# Fitting a minibinder to a DUF1499 protein

Greasy side chains, exposed backbone and positive charges sit close together on this DUF1499 domain-containing protein from Bdellovibrionales. A binder has to cover the nonpolar surface while compensating polar groups for the water it displaces. The starting point was an 80-residue helical minibinder.

Target sequence: MQVKQFLKQLKTPLNDVVTSTEIPLVFKKIPEIREVSFEKYTYDSDSFSVQKKLHPEIQPLRLPKETEEVFAKAVKVAKETSLMEVVHINEDIRQFEAVATTPLMKFKDDIVVKVEPDEKGSVVHMRSKSRLGKSDLGKNAERIQSFFSVLKKELEL

Starting binder: MKEIDPAKKDWTEEEKEELRRLIRGENRKEFEIIEGLVDLGKEKFMETLREADPDEYKDNIELLEDRYEFGKLLVELDEE

Predicted starting complex, target first:
Amino acid sequence: MQVKQFLKQLKTPLNDVVTSTEIPLVFKKIPEIREVSFEKYTYDSDSFSVQKKLHPEIQPLRLPKETEEVFAKAVKVAKETSLMEVVHINEDIRQFEAVATTPLMKFKDDIVVKVEPDEKGSVVHMRSKSRLGKSDLGKNAERIQSFFSVLKKELEL
Amino acid sequence: MKEIDPAKKDWTEEEKEELRRLIRGENRKEFEIIEGLVDLGKEKFMETLREADPDEYKDNIELLEDRYEFGKLLVELDEE
């Protein structure tokens, strides 16, 4: 990657990617585990317009499967994903939190997934947030797409 | 998979060969990002991270300095 192109990507301030802003995806356990203020995890809604320009493909995953089945499989996929650790599961609201670690630098990214019923089955909402750096260089969007791809495959879709 | 410790200071030749394998194979994409960050130089690298989140930067200065040095090692290994 050329230095000029790399610097341009660094100027794009996006490190907290959500599949939609229609429901809140709130980290409830990770700030507690980290012993940091919950304010560090407030989602900045101004970021969404930047995100939609950079990653128009990122949206909730809609599946023709029951929410209980989808949530259980999503948790299983997260637990089986290398360098991802599920740190909290709330079955009552079908939400889990996980921490992903990058392979070489060992930077940590925080993940929350929530599954809701919709008219034709289920909708999966996901948020992936870097702990460090103003630009994630597309990492969080890629993680969401990869997770959704594996989840669809595991549900035989 | 062997756990990588980017804060490690002394690497054996066997460990360096494993790092070369990773950055030339399955971790090539992350390495290319690291290479770009290292090419900025340490001062610019640290400045960029401080501007993004001053509180996170303050709590992670030593970690970020170690990561910069690890990145330099990886670039050197790829060039060999």
């Amino acid at each position: 990657m050329q230095v000029k192109q790399f610097l341009k990507q660094l100027k794009t301030p996006l490190n907290d990617v959500v599949t939609s802003t229609e429901i809140p995806l709130v980290f409830k356990k990770i700030p507690e585990i980290r012993e940091v203020s919950f304010e560090k995890y407030t989602y900045d809604s101004d970021s969404f317009s930047v995100q939609k320009k950079l990653h128009p493909e990122i949206q909730p995953l809609r599946l023709p499967k029951e929410t209980e089945e989808v949530f259980a499989k999503a948790v299983k996929v997260a637990k089986e994903t290398s360098l991802m650790e599920v740190v909290h599961i709330n079955e009552d609201i079908r939400q889990f939190e996980a921490v992903a670690t990058t392979p070489l630098m060992k930077f940590k990214d925080d993940i929350v997934v929530k599954v809701e019923p919709d008219e034709k089955g289920s909708v999966v909402h996901m948020r992936s947030k870097s702990r460090l750096g103003k630009s994630d260089l597309g990492k969080n969007a890629e993680r969401i797409q990869s997770f959704f791809s594996v989840l669809k495959k595991e549900l035989e879709l | 998979m062997k756990e990588i410790d980017p804060a490690k200071k002394d690497w054996t030749e066997e460990e360096k060969e494993e790092l070369r394998r990773l950055i030339r194979g399955e971790n090539r994409k992350e390495f290319e990002i690291i290479e770009g960050l290292v090419d900025l130089g340490k001062e610019k690298f640290m400045e960029t991270l401080r501007e993004a989140d001053p509180d996170e930067y303050k709590d992670n200065i030593e970690l970020l300095e170690d990561r910069y040095e690890f990145g330099k090692l990886l670039v050197e290994l790829d060039e060999e």

All structures and changes in binding here were predicted by computation, and none was measured. Every mutation was made in the binder, on the running best.

## A52W

Binder A52, in helix 3, lay against target G133 and K134. Computationally, the tryptophan variant bound comparably to the running best. The binder shifted, placing W52 against target L132 and G133, while binder D53 and E56 lost salt bridges. Gains and losses may have cancelled.

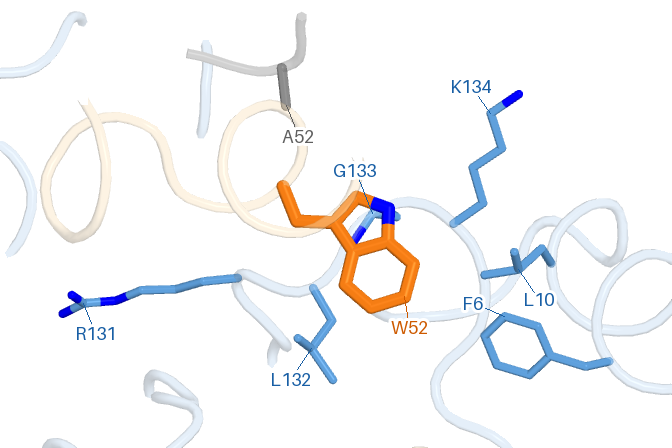
A52W near target R131 to K134, with the old binder overlaid on the new pose (old side chain gray, new orange, target blue). In every panel, a dashed line is a polar contact in that particular model; the discussion ignores those that don't recur across predictions.

## I23Y

In helix 1, binder I23 touched target L104. The I23Y variant brought no predicted gain or loss. Tyrosine only grazed L104, suggesting that this contact mattered little.

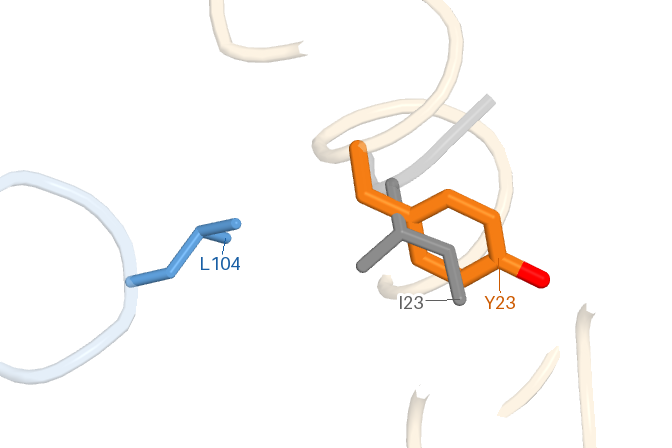
I23Y beside target L104.

## E30L

Binder E30, in helix 2, hydrogen-bonded to target T102 and the backbone of L104 and M105. Taken on its own, E30L appeared to strongly disfavor predicted binding. Leucine touched target P103 and L104 but could make no side-chain hydrogen bonds, probably leaving the loop's polar groups unsatisfied.

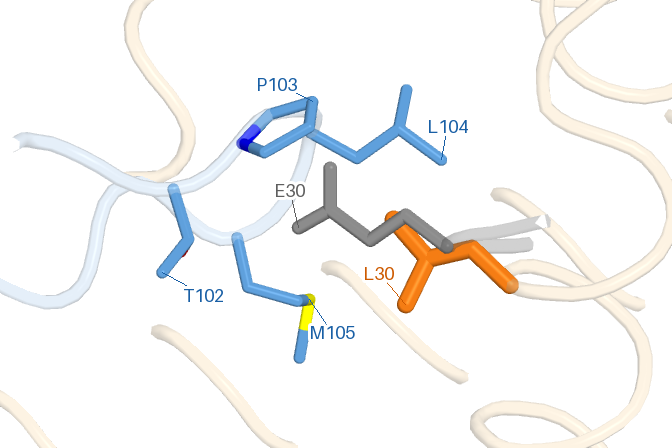
E30L with target T102 to M105.

## T48I

Binder T48, in helix 3, had no consistent target contact. The T48I mutant was expected to bind more avidly and became the running best. Isoleucine merely brushed target L10, too little to explain the gain, though it may have suited the helix better than threonine.

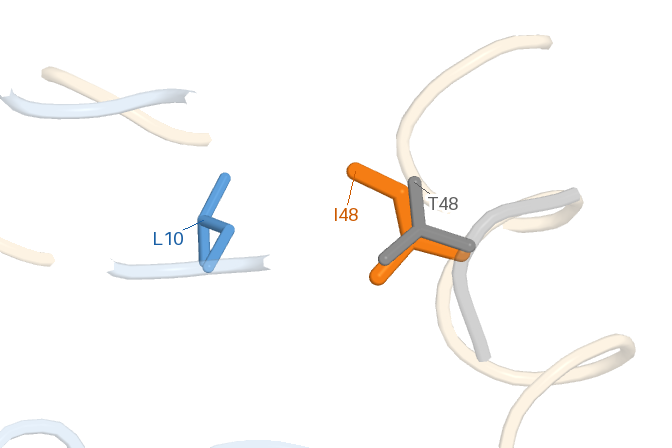
T48I near target L10.

## D53E

Binder D53, in a loop, formed a salt bridge with target K40. Lengthening it to glutamate seemed not to matter for predicted binding, and was not kept. In a shifted pose, E53 paired with target R131 and hydrogen-bonded to the K108 backbone, apparently trading one set of contacts for an equivalent one.

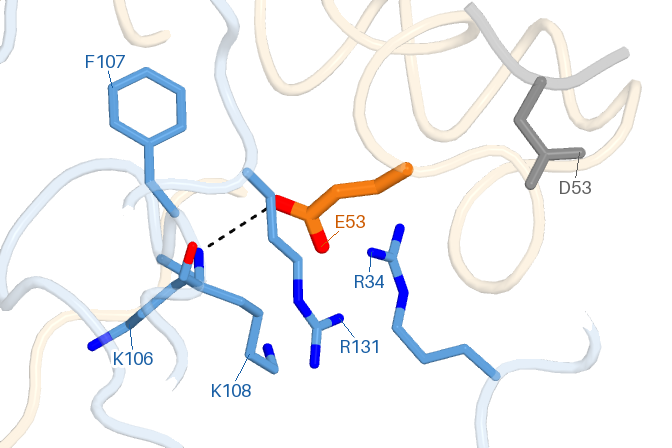
D53E near target R34, K108 and R131, with the old binder overlaid on the new pose.

## E56M

In the same loop, binder E56 formed salt bridges with target R34 and K40. If E56M were made, the model suggested, binding would be compromised. Methionine reached target L132 and G133, but both bridges vanished, as did binder D53's. Nonpolar contact seemed a poor substitute.

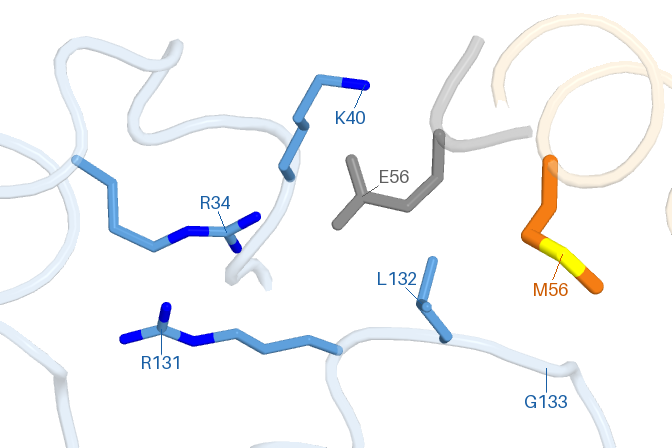
E56M with target R34, K40, L132 and G133.

## E56L

Leucine next replaced the same glutamate, the partner of target R34 and K40. Computationally, this binder compared unfavorably with the running best. L56 touched target L132, but the same bridges were lost, again suggesting that this pose needed the charge.

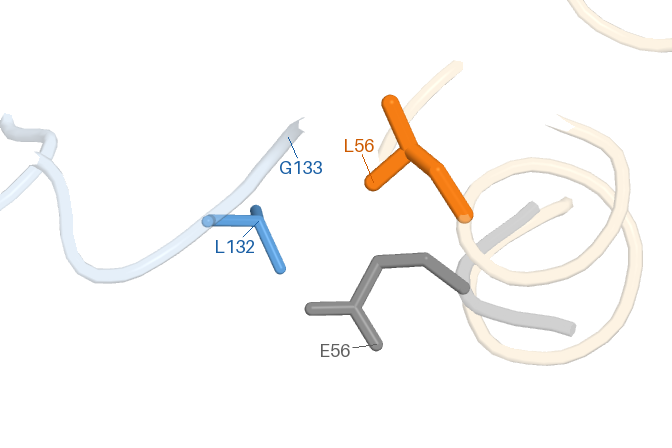
E56L near target L132 and G133, with the old binder overlaid on the new pose.

## E30M

Binder E30, hydrogen-bonded to the target's T102 to M105 stretch, became methionine. The E30M variant was dropped, with far worse predicted binding. M30 only skimmed target P103 and L104. As with leucine, the missing carboxylate was the likely cause.

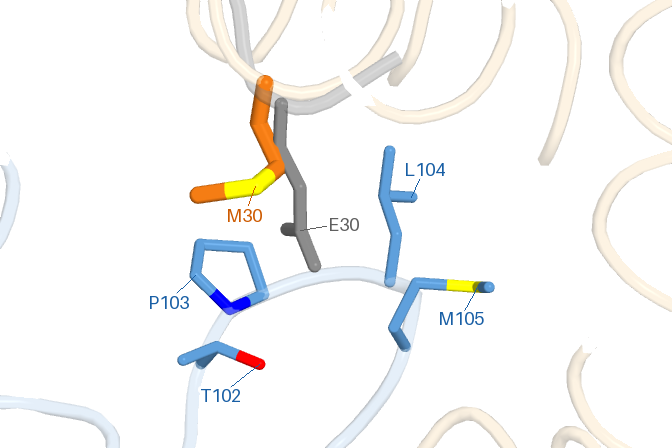
E30M with target T102 to M105.

## K29T, D53E and D55E

Binder K29, in helix 2, paired with target E142, and D53 with target K40. The loop residue D55 had no regular partner. Taken together, the three mutations appeared to favor binding in the model, and they became the running best.

The binder repositioned. T29 touched target L137 and K139 and hydrogen-bonded to E142. E53 formed a salt bridge with target R131, and E55 with both R34 and R131. The longer acids plausibly reached these arginines better, but the credit could not be divided, and D53E alone had been neutral.

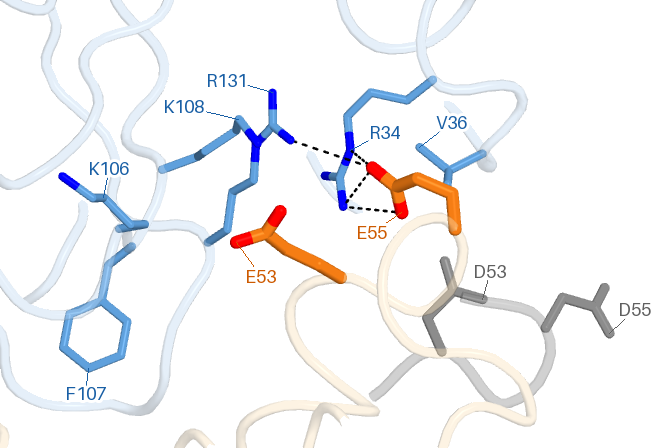
D53E and D55E near target R34, K108 and R131, with the old binder overlaid on the new pose.

## N27Y

The binder's loop residue N27 rested against target P103 and L104. The N27Y mutant was expected to bind much as the running best did. Tyrosine touched the same pair, so its ring apparently added little. Elsewhere, binder E53 lost its salt bridge.

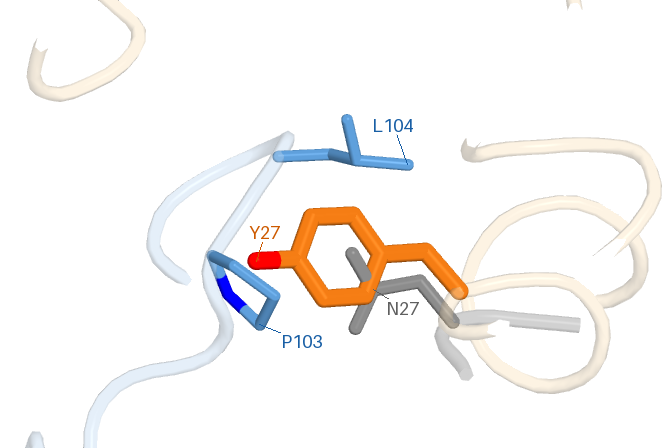
N27Y beside target P103 and L104.

## E55P

Binder E55 bridged target R34 and R131. Proline there seemed to hurt predicted binding badly. P55 touched target R34 and E35 without any charge pairing, and binder E53 lost contacts with target K108 and R131. Proline's rigidity may have compounded the loss of charge.

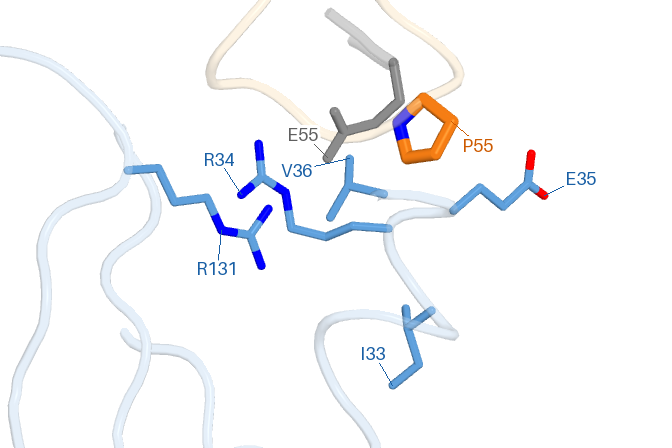
E55P with target R34, E35 and R131.

## A52E

Binder A52 now nestled against target R131 and L132, its backbone hydrogen-bonded to R34. If A52E were made, predicted binding would be severely compromised. The binder moved, leaving E52 against target K134 and breaking the backbone bond. Despite the nearby positive charges, glutamate probably did not fit.

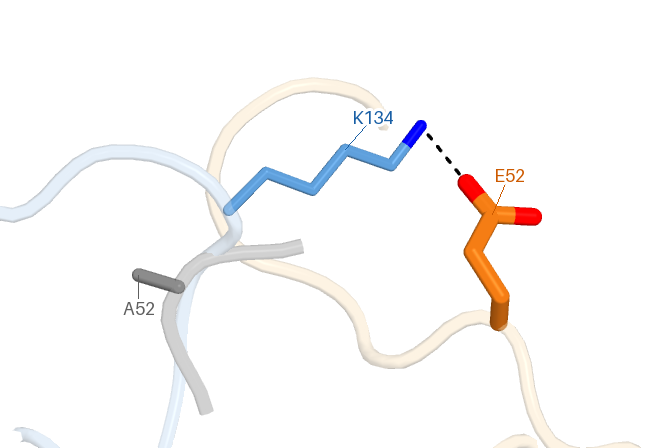
A52E near target K134, with the old binder overlaid on the new pose.

## A7S

Binder A7, in the N-terminal loop, made no lasting target contact. Computationally, the serine variant compared favorably with the running best and replaced it. S7 had no partner either. Binder L37 gained a contact with target K134, but the contacts offered no clear explanation.

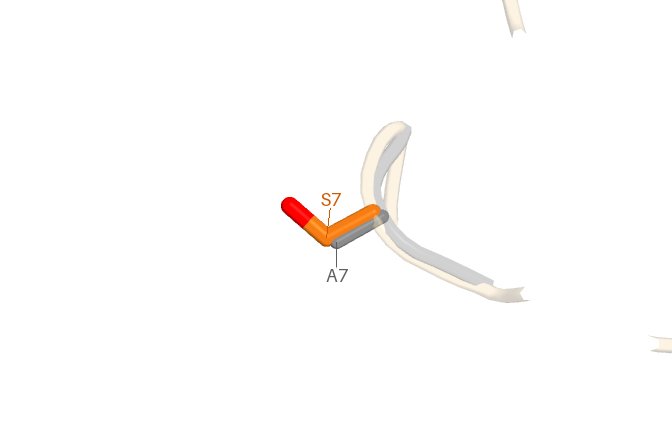
A7S, with no target residue close enough to draw.

## E3Q

Near the binder's N-terminus, E3 brushed target K106. The E3Q variant gave neither gain nor loss in predicted binding. Glutamine made no persistent contact, so the original charge was probably dispensable.

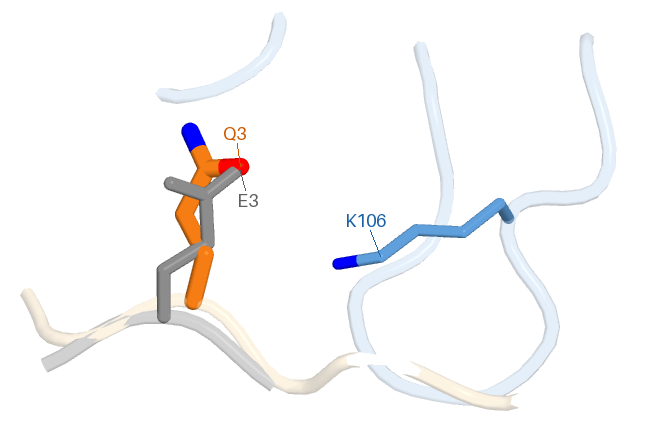
E3Q near target K106.

## I34V

Binder I34, in helix 2, sat against target L104, M105 and F107. Taken on its own, I34V appeared to disfavor binding in the model. Valine, one carbon smaller, kept M105 and F107 but lost L104, likely leaving the hydrophobic patch underfilled.

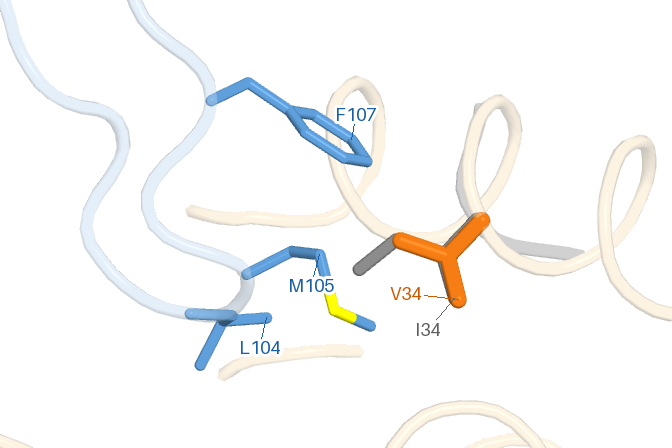
I34V with target L104, M105 and F107.

## E55D

Binder E55, paired with target R34 and R131, reverted to aspartate. The E55D mutant was expected to bind less avidly than the running best. D55 only grazed R34 and lost both salt bridges. The charge was unchanged, so reach seemed to be what mattered.

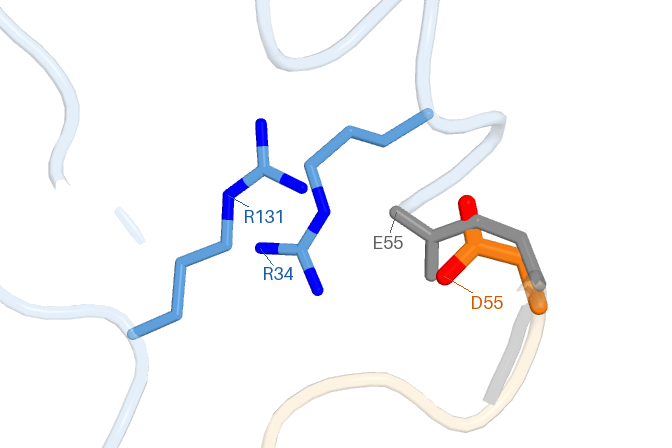
E55D with target R34 and R131.

## E30D, E53Q and L74A

Binder E30 held its hydrogen bonds to target T102, L104 and M105, and E53 paired with target R131. Binder L74, in helix 4, touched target L104. The combination seemed to hurt predicted binding greatly.

D30 kept only the hydrogen bond to the L104 backbone. Q53 lost the salt bridge but bonded to the target's K108 backbone, and A74 lost contact. The weakened network at position 30 fit earlier results, though no single mutation could be blamed.

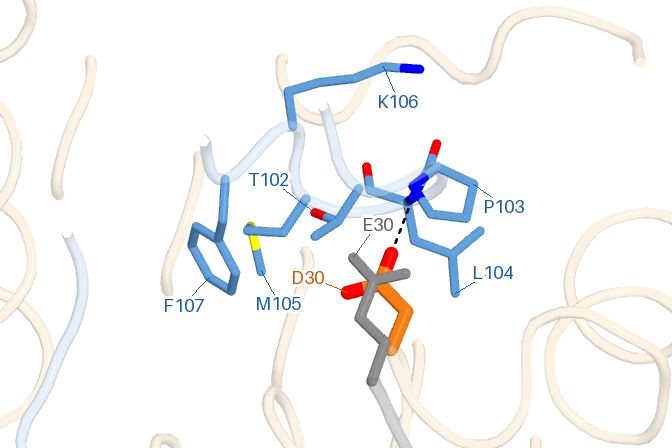
E30D with target T102 to F107.

## A52R

Arginine replaced binder A52, which adjoined target R131 and L132 and bonded to R34 through its backbone. If A52R were made, the model indicated, binding would suffer greatly. The binder was displaced, and R52 scarcely reached target K134. With both charges faring poorly, crowding was a likely cause. Tryptophan had been tolerated, but before the binder settled into this pose.

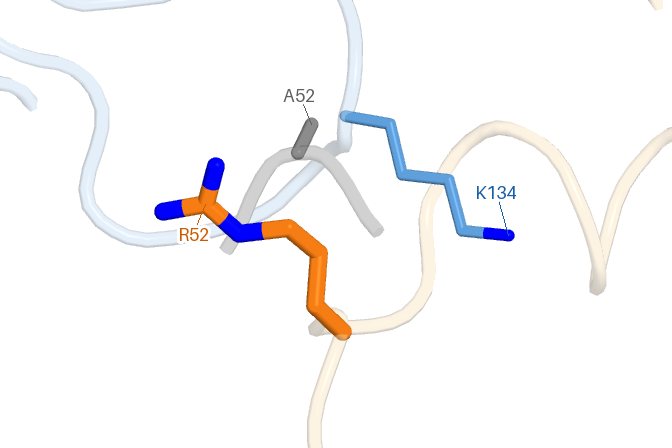
A52R near target K134, with the old binder overlaid on the new pose.

## What this target wants

The best design carried A7S, K29T, T48I, D53E and D55E. It was predicted to bind far better than the start, with a confidently modelled interface.

Final binder: MKEIDPSKKDWTEEEKEELRRLIRGENRTEFEIIEGLVDLGKEKFMEILREAEPEEYKDNIELLEDRYEFGKLLVELDEE

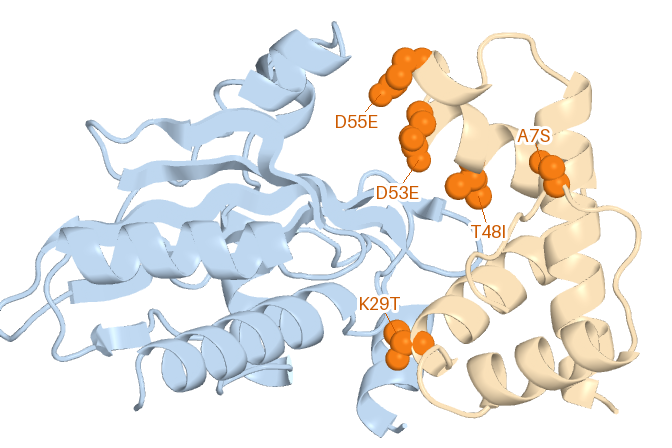
The final complex, with the target pale blue, the binder pale orange and side chains that differ from the start as orange spheres.

The predictions favored glutamate at binder position 30, hydrogen-bonding to target T102 and the backbone of L104 and M105. Around it, they favored hydrophobic cover for target L104, M105 and F107, with isoleucine better than valine at binder position 34. Binder F45, L49, F70 and L74 extended that cover, while L37 and I48 met target L132 and K134.

At target R34 and R131, the predictions favored a long acid at binder position 55, accompanied by E53 and a small alanine at 52. T29 arrived as part of a group, and the benefit of S7 remained unexplained.

The changes to avoid were nonpolar residues at binder position 30 or, at least in the earlier pose, at 56, long charged residues at 52, and proline or aspartate at 55. Aromatic rings at 23 and 27 offered no predicted gain.